The target is an N-acetylmuramoyl-L-alanine amidase domain-containing protein from Bacteroidota, and the sequence used here may represent one domain of it. Its site combines strands, helices and loops, with many basic side chains set among hydrophobic patches.

Target sequence: MKRHIKYIIVHSTATFDPKVSQFYGDFHYVVERSGEIKRIHPESSIVKNVPEADNEAIHIAYAGGRNKSGNLGDTRTPVQEESLFNKIIALSVKYPSARIMGHEEFDAASGCPGFSVKEWLKGYEPGIAVA

Starting antibody Fv: VH: QVQLVQSGAEVKKPGASVKVSCKASGYTFTDHWMNWVRQAPGQGLEWMGDILLKTGAAQYDKKFQGRVTMTRDTSISTAYMELSRLRSDDTAVYYCARTYYGPDDANNMDVWGQGTTVTVSS VL: DIQMTQSPSFLSASVGDRVTITCRASQGFENHLAWYQQKPEKAPKRLIYALDKLASGVPSRFSGSGSGTEFTLTISSLQPEDFATYYCQQHILNIFTFGQGTKLEIK

Predicted complex (target, then binder):
């Protein structure tokens, strides 16, 4: 019934234009440019994105990941970064066995999510209170 | 039975590198993470980092970032830890340890190697 | 950094005693805690995982408990083979943290 979650995988939508919601189907959650979190699929559903991990993964993306020139990179707004982090923490509390990983850690050629998740999380390591 | 067997003791000079191996048997090697933990003489356990054996993706504690590399060879079920620019305070026993993943637990180290003593002296 | 502080750092006790070792987290986080036993010249051995579950082959005199930021390992009736160093360990945001250890010695 309940899936055993081993991974929380962080993505970008790999888009420049924030209104391209037709590309959201590969994720459980998408963080909009405004910081709003949209639930695309229930956590119980398998979402196909990273074949070697999908059965045991929650996929979360931020809307973005390409600049105006079409190059991959970290295009998170400050509110997206905050919302993404807070949602990842909530998922980590719910699935304490899960590791938080970037898509590139499964497929280096993807360039996704356009920043190092492990380096990003090191910046937050000391400050997380859990109830 | 699950077992991790590490390479033998090493004596190194400051500035050199060391590469410790950890050969796994008795389980599906790529289903797990491998941790590296060290212990200086008379001191506690210090986590160095881990590697997802399926993909080779590794993370390192910030203390070792830039000096440590963790790799694996899935064809021989062996994980490796390489520490460069050795200093005398890198003298320690180095352990590999498998992360257990079960239905009601994860992110602990259920099976440990026997340890590899690395001595760094001029 | 999440810090795990064990108390006491050293404990002297007699065979048959009930012994309690405490591990405190410096900040709030998930309660997936493990305890390890290490004898001199040996690798650590997992005793307790998932806060309170005994690892295979571990005697029932060992138990784990706790909540919030405070966790305990209890040995209900100390045996000669239990004299060792004990470490707690926790995992938060992909980072593993060990306590500094508690050395349990014969009185």
């Amino acid at each position: 019934m309940k899936r055993h979650i081993k991974y929380i995988i962080v993505h970008s939508t790999a888009t420049f234009d924030p209104k391209v919601s037709q590309f959201y189907g590969d994720f459980h959650y998408v963080v909009e440019r405004s910081g709003e979190i949209k639930r695309i699929h229930p956590e119980s559903s398998i979402v196909k994105n990273v074949p070697e991990a999908d059965n045991e993964a929650i996929h979360i993306a931020y809307a973005g990941g390409r600049n105006k020139s079409g190059n991959l990179g970290d295009t998170r707004t400050p509110v997206q970064e905050e919302s993404l982090f807070n949602k990842i923490i909530a998922l980590s509390v719910k699935y304490p066995s899960a590791r938080i990983m970037g898509h590139e850690e499964f497929d280096a050629a993807s360039g996704c999510p356009g920043f190092s998740v492990k380096e990003w999380l090191k910046g937050y390591e000391p400050g997380i209170a859990v109830a | 039975q699950v077992q991790l067997v590490q390479s033998g003791a090493e004596v190194k000079k400051p500035g050199a590198s060391v590469k410790v191996s950890c050969k796994a048997s008795g389980y599906t090697f790529t289903d797990h993470w491998m941790n590296w933990v060290r212990q200086a003489p008379g001191q506690g356990l210090e986590w160095m980092g881990d590697i997802l054996l399926k993909t080779g993706a590794a993370q390192y504690d910030k203390k070792f970032q830039g000096r440590v590399t963790m790799t694996r060879d899935t064809s021989i079920s062996t994980a490796y830890m390489e520490l460069s620019r050795l200093r005398s305070d890198d003298t320690a026993v180095y352990y590999c340890a498998r992360t257990y993943y079960g239905p009601d637990d994860a992110n602990n180290m259920d099976v440990w190697g026997q340890g590899t003593t690395v001595t760094v002296s001029s | 950094d999440i810090q795990m502080t064990q108390s006491p750092s050293f404990l002297s006790a007699s065979v048959g005693d009930r012994v309690t070792i405490t591990c405190r987290a410096s900040q709030g986080f998930e309660n997936h805690l493990a305890w390890y036993q290490q004898k001199p010249e040996k690798a650590p051995k997992r005793l307790i995982y998932a806060l309170d579950k005994l690892a295979s082959g571990v005697p029932s005199r060992f138990s784990g408990s706790g909540s919030g930021t405070e966790f305990t390992l209890t040995i209900s009736s100390l045996q000669p083979e239990d004299f060792a160093t004990y470490y707690c360990q926790q995992h938060i945001l992909n980072i593993f943290t060990f306590g500094q250890g508690t050395k349990l010695e014969i009185k």

Numbering is sequential along each chain. H: and L: mark the antibody's heavy and light chains, and unprefixed residues belong to the target. All structures and binding outcomes described here are computed predictions rather than measurements.

In the starting design, target Arg99 forms a salt bridge with H:Asp50 and is surrounded by H:Trp33, H:Asn107, L:Asn94 and L:Phe96. CDR-H2 covers Tyr7, Met101 and Phe106, CDR-H3 meets His4, Lys6 and Ser97, and CDR-L1 reaches Pro96 and the C-terminal loop. Each variant is built on the best design so far and compared with it.

The first variant changes H:lysine 54 to arginine in CDR-H2, and predicted binding is weaker. The lysine donates a hydrogen bond to the backbone of Glu52. Arginine could in principle do the same, but the variant cannot be placed reliably on the target, so the cause remains open.

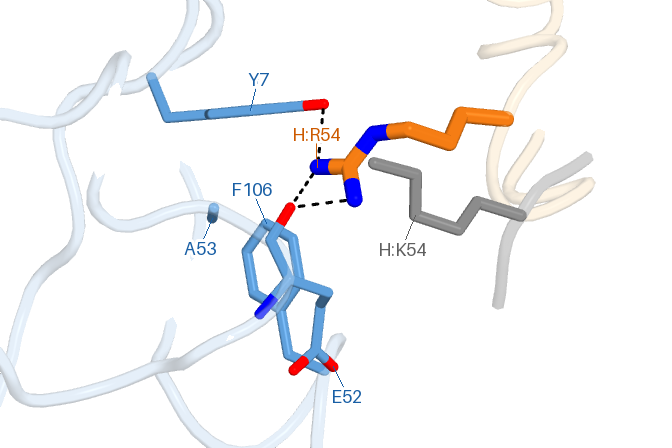
H:lysine 54 to arginine near Tyr7, Glu52 and Phe106, with the old side chain gray, the new one orange and target residues blue. Dashes in these pictures mark polar contacts in a single prediction; the text counts only contacts that most of the models share.

Changing L:glutamate 30 to isoleucine in CDR-L1 is expected to hurt. A charged side chain with no persistent target contact becomes a hydrophobic one. The resulting complex is uncertain, and the contacts offer no explanation.

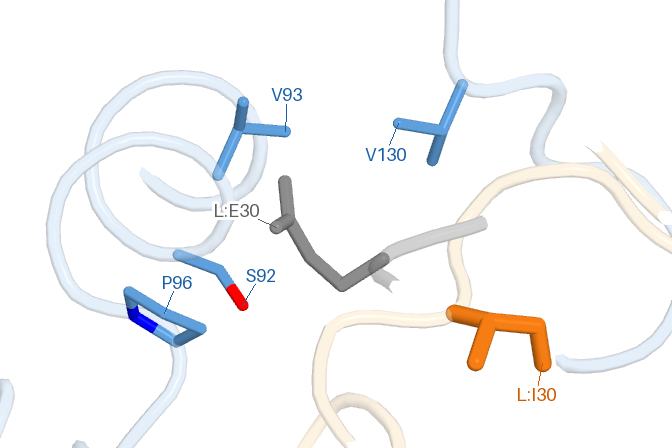
L:glutamate 30 to isoleucine, overlaid on the earlier design's pose near target Ser92, Val93, Pro96 and Val130.

In the same loop, L:glutamine 27 to tyrosine makes predicted affinity much lower. Glutamine rests against Pro126 and hydrogen-bonds to the Gly127 backbone. A rigid aromatic ring may be unable to reproduce that arrangement, although no dependable model of the new complex is available to show it.

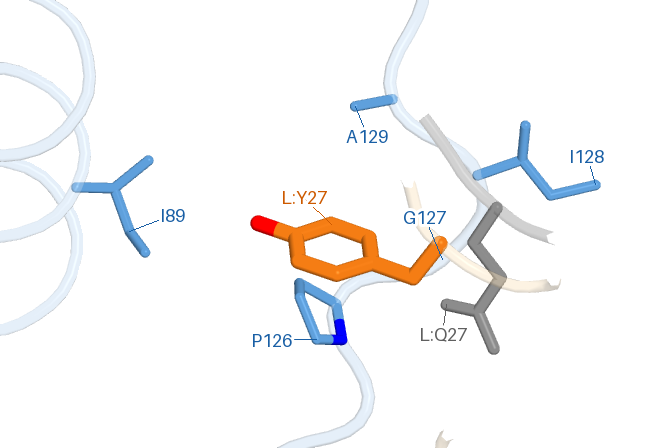
L:glutamine 27 to tyrosine beside target Ile89, Pro126 and Gly127.

The CDR-H2 variant H:leucine 52 to tryptophan underperforms severely in silico. Leucine fits against the hydrophobic patch of Tyr7, Met101 and Phe106. The variant's binding geometry is unresolved, but the much larger indole plausibly overfills this space.

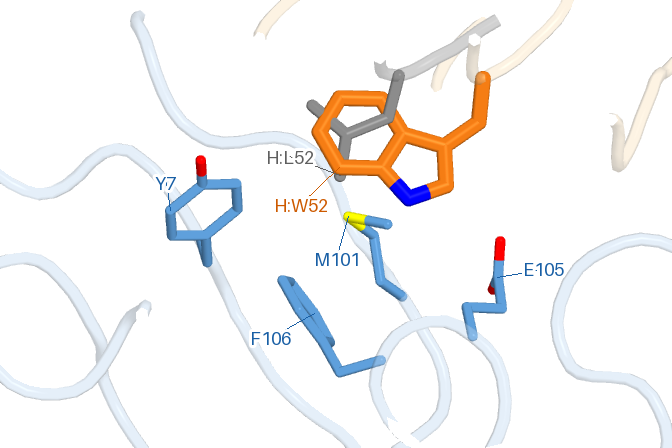
H:leucine 52 to tryptophan among target Tyr7, Met101, Glu105 and Phe106.

With H:alanine 106 to glycine in CDR-H3, the modelled interaction gets stronger. Alanine only grazes Ser97, and glycine only grazes Pro96 and Ser97. Nearby, however, H:Asp104 gains a salt bridge with Lys2, while H:Gly102 loses its backbone hydrogen bond to His4. Glycine's conformational freedom may let the loop settle differently. The substitution is carried forward.

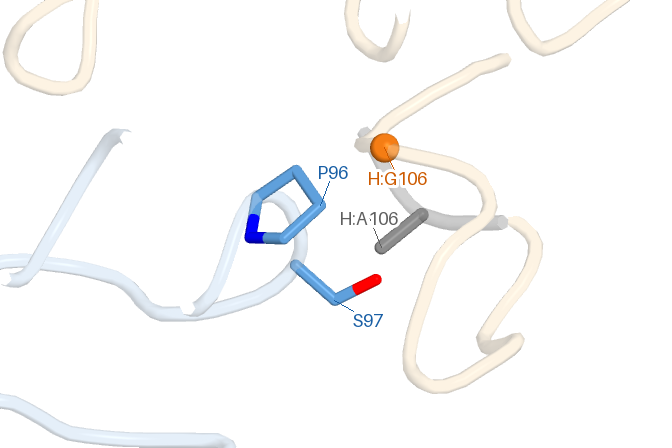
H:alanine 106 to glycine near target Pro96 and Ser97, with the old binder overlaid on the new pose.

Also in CDR-H3, H:tyrosine 101 to aspartate makes predicted binding much stronger. Tyrosine lies against His4 and Lys6. Aspartate retains contact with Lys6, adds a salt bridge to it, and hydrogen-bonds through its backbone to His4 and Ser97. Complementing this basic region apparently outweighs the loss of H:Leu52 contact with Met101 and of hydrogen bonds from H:Gln65 to Lys122 and H:Thr99 to Arg99. This variant becomes the best design so far.

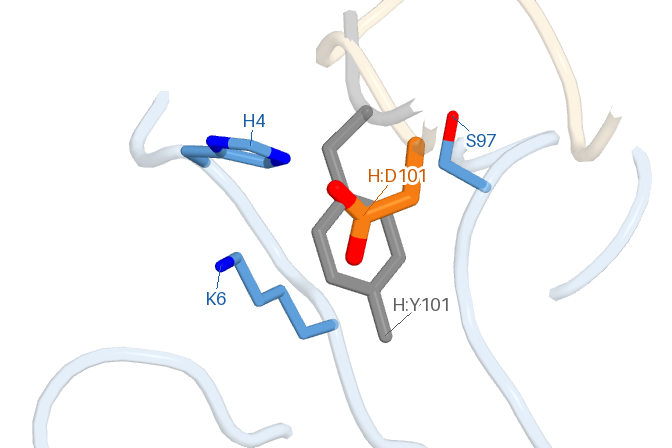
H:tyrosine 101 to aspartate with target His4, Lys6 and Ser97.

Changing H:threonine 55 to alanine in CDR-H2 leaves predicted affinity about the same. Either residue touches Phe106, suggesting that a methyl group suffices. H:Leu52 regains Met101 and H:Lys54 settles against Glu52 without evident benefit, and the variant is set aside.

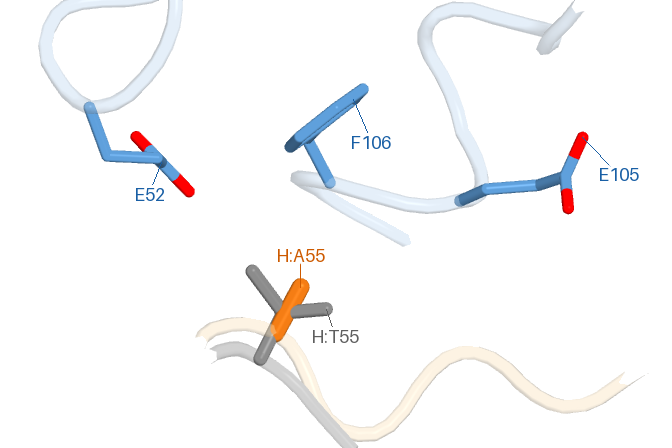
H:threonine 55 to alanine near target Glu52, Glu105 and Phe106.

After L:phenylalanine 29 to proline in CDR-L1, the modelled interaction gets much weaker. Phenylalanine now leans on Ile89, whereas proline keeps no regular target contact. Despite some heavy-chain gains, L:His91 leaves Arg99 and H:Asn107 loses its hydrogen bond to the Ser97 backbone. Lost hydrophobic burial and a constrained loop could both contribute.

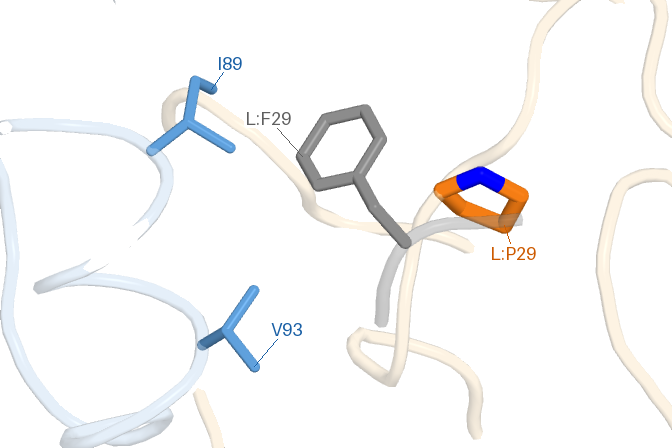
L:phenylalanine 29 to proline beside target Ile89 and Val93.

Further along that loop, L:histidine 32 to aspartate is expected to hurt greatly. The histidine ring sits against Pro96, which aspartate scarcely reaches. L:His91 also loses Arg99, and L:Asp1 approaches the similarly charged Glu125. A short carboxylate is probably a poor partner for the nonpolar proline ring.

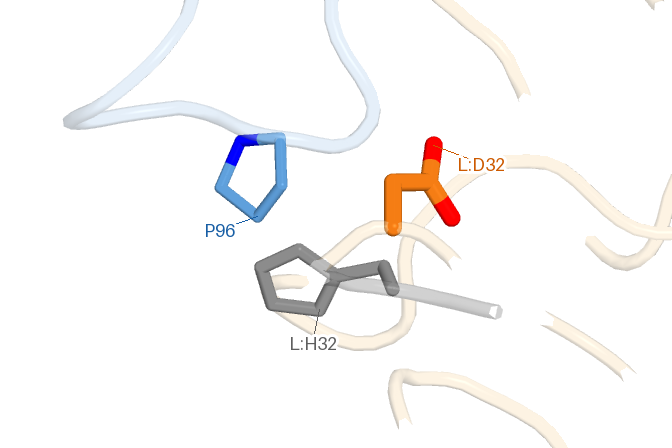
L:histidine 32 to aspartate beside target Pro96.

When H:lysine 54 to arginine is applied to the current design, predicted binding is essentially unchanged. Both side chains hydrogen-bond to the Glu52 backbone, and H:Lys62 gains contact with Lys122. The contrast with the first variant suggests that tolerance depends on the rest of the interface. Lysine stays.

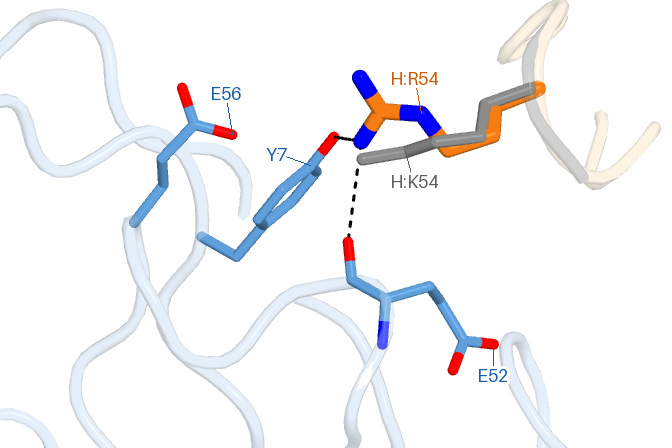
H:lysine 54 to arginine with target Tyr7, Glu52 and Glu56.

For H:glycine 102 to leucine in CDR-H3, predicted affinity is lower. The position keeps its backbone hydrogen bond to Ser97, but H:Asp101 loses its salt bridge with Lys6 and H:Asn107 its hydrogen bond to Arg99. A bulkier, less flexible residue may shift these neighbours out of alignment.

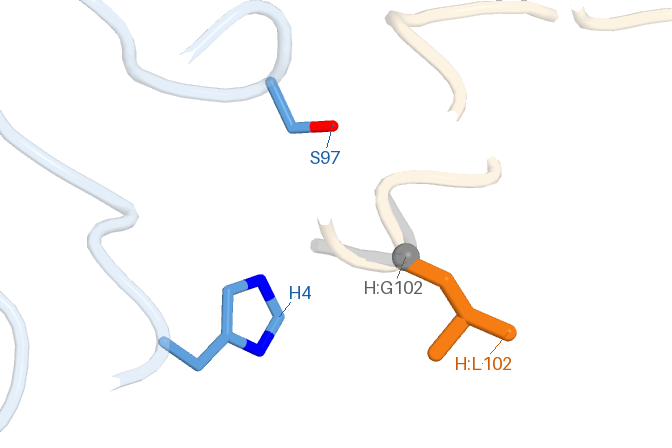
H:glycine 102 to leucine near target His4 and Ser97.

The CDR-H2 substitution H:aspartate 50 to glutamate is roughly neutral in silico. The salt bridge with Arg99 persists, so the pairing seems to accommodate an extra methylene group. Aspartate is retained.

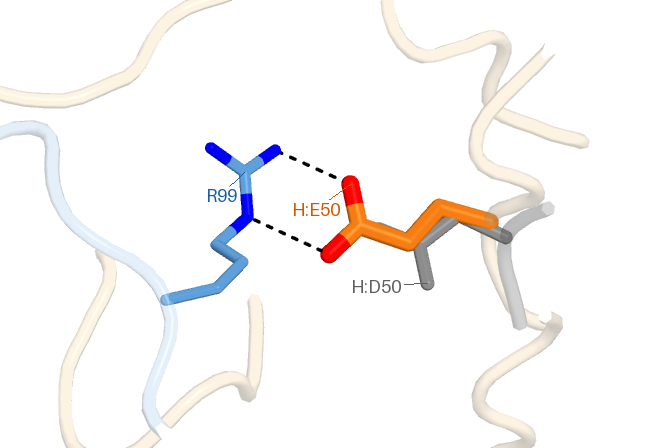
H:aspartate 50 to glutamate with target Arg99.

The next variant combines H:leucine 53 to proline and H:threonine 55 to alanine in CDR-H2 with H:aspartate 105 to valine in CDR-H3. It outperforms the best design so far in silico. Neither H:Leu53 nor H:Pro53 consistently touches the target, H:Ala55 keeps the Phe106 contact, and H:Val105 brushes Pro96 and Ser97 where aspartate brushed only Ser97. Elsewhere, the H:Asp31 backbone gains a hydrogen bond to Lys6, H:Lys54 rests against Glu52, and L:Phe29 meets Val93. The benefit may therefore arise through loop shape, but no single substitution can be credited. All three are carried forward.

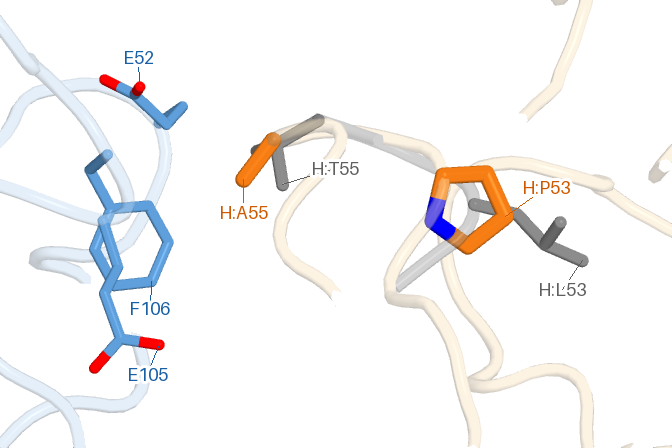
H:threonine 55 to alanine and H:leucine 53 to proline near target Glu52, Glu105 and Phe106.

Combining H:alanine 57 to valine in CDR-H2 with H:aspartate 101 to arginine and H:valine 105 to tyrosine in CDR-H3 makes predicted binding much weaker. H:Val57 adds Met101 to the existing Glu105 contact, and H:Tyr105 only skims Ser97. H:Arg101 hydrogen-bonds to Tyr7 and pairs with Glu56, but replaces the Lys6 salt bridge with neighbouring positive charges. Despite other gains, H:Leu52 loses Phe106, and the hydrogen bonds from H:Asp31 to Lys6 and H:Lys54 to Glu52 disappear. Repulsion at Lys6 is a plausible contributor, though this variant does not isolate it.

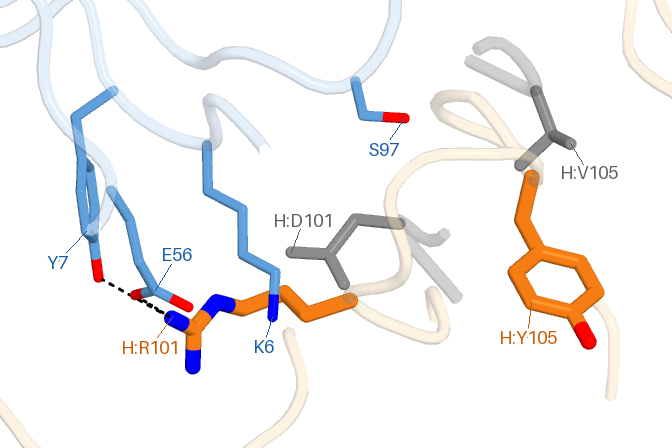
H:aspartate 101 to arginine and H:valine 105 to tyrosine with target Lys6, Tyr7, Glu56 and Ser97.

With L:histidine 32 to arginine in CDR-L1, the modelled interaction holds about level. Arginine preserves the packing against Pro96, which may be why it is tolerated where aspartate is not, and adds a hydrogen bond to the Ser92 backbone. Gains and losses elsewhere, around Pro96, Ser97 and Lys118, bring no evident advantage. Histidine is kept.

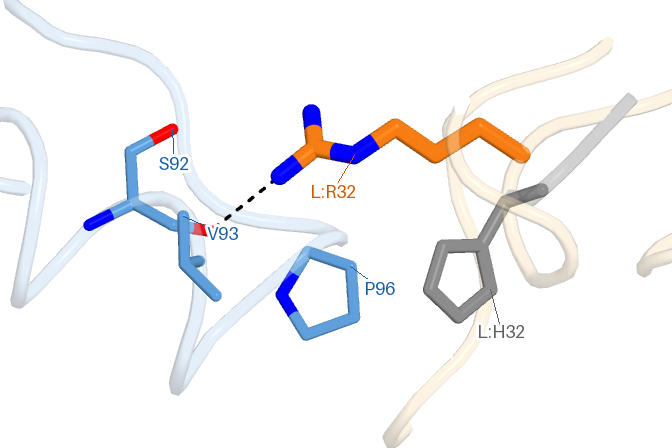
L:histidine 32 to arginine near target Ser92, Val93 and Pro96.

Together, H:aspartate 50 to glutamine in CDR-H2, H:asparagine 107 to glutamate in CDR-H3 and L:asparagine 94 to serine in CDR-L3 give much lower predicted affinity. Beforehand, H:Asp50 pairs with Arg99, H:Asn107 hydrogen-bonds to Arg99 and the Ser97 backbone, and L:Asn94 lies against Ile100 and bonds to its backbone. Disruption of this polar network is a likely cause, but the variant has no reliably modelled position and the individual effects cannot be separated.

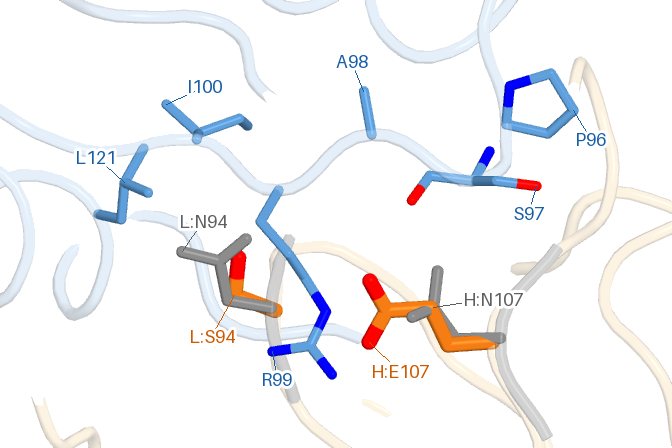
L:asparagine 94 to serine and H:asparagine 107 to glutamate, overlaid on the earlier design's pose near target Ser97, Arg99 and Ile100.

The best design overall differs from the start in carrying H:Pro53, H:Ala55, H:Asp101, H:Val105 and H:Gly106. Its predicted binding is much stronger than that of the starting design, and its interface is modelled with confidence.

Final sequence: VH: QVQLVQSGAEVKKPGASVKVSCKASGYTFTDHWMNWVRQAPGQGLEWMGDILPKAGAAQYDKKFQGRVTMTRDTSISTAYMELSRLRSDDTAVYYCARTYDGPDVGNNMDVWGQGTTVTVSS VL: DIQMTQSPSFLSASVGDRVTITCRASQGFENHLAWYQQKPEKAPKRLIYALDKLASGVPSRFSGSGSGTEFTLTISSLQPEDFATYYCQQHILNIFTFGQGTKLEIK

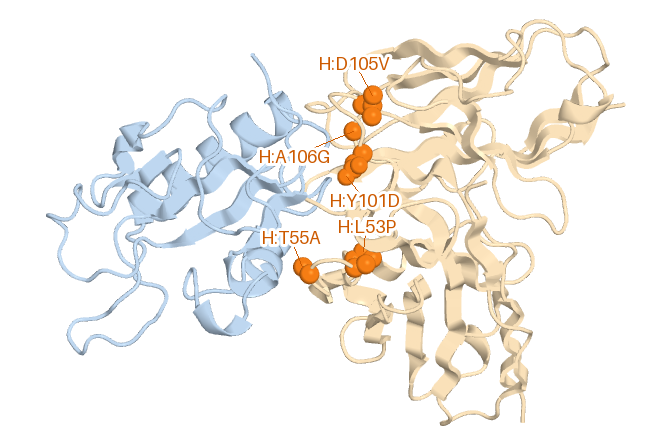
The whole final complex, with the target pale blue, the binder pale orange and side chains that differ from the start as orange spheres.

The predictions favor a binder that meets this target's basic residues with acids: H:Asp101 at Lys6, aspartate or glutamate at H:50 facing Arg99 and, on less direct evidence, H:Asp104 at Lys2. They favor keeping the hydrogen-bonding amides of H:Asn107 and L:Asn94, although these are varied only in combination, and glycine at H:102 and H:106. The preferred packing uses leucine at H:52, a small residue at H:55 against Phe106, phenylalanine at L:29, and histidine or arginine at L:32 against Pro96, with glutamine and glutamate retained at L:27 and L:30. The predictions disfavor added bulk at H:52 or H:102, tyrosine at L:27, proline at L:29, isoleucine at L:30, aspartate at L:32 and, more tentatively, a positive charge beside Lys6.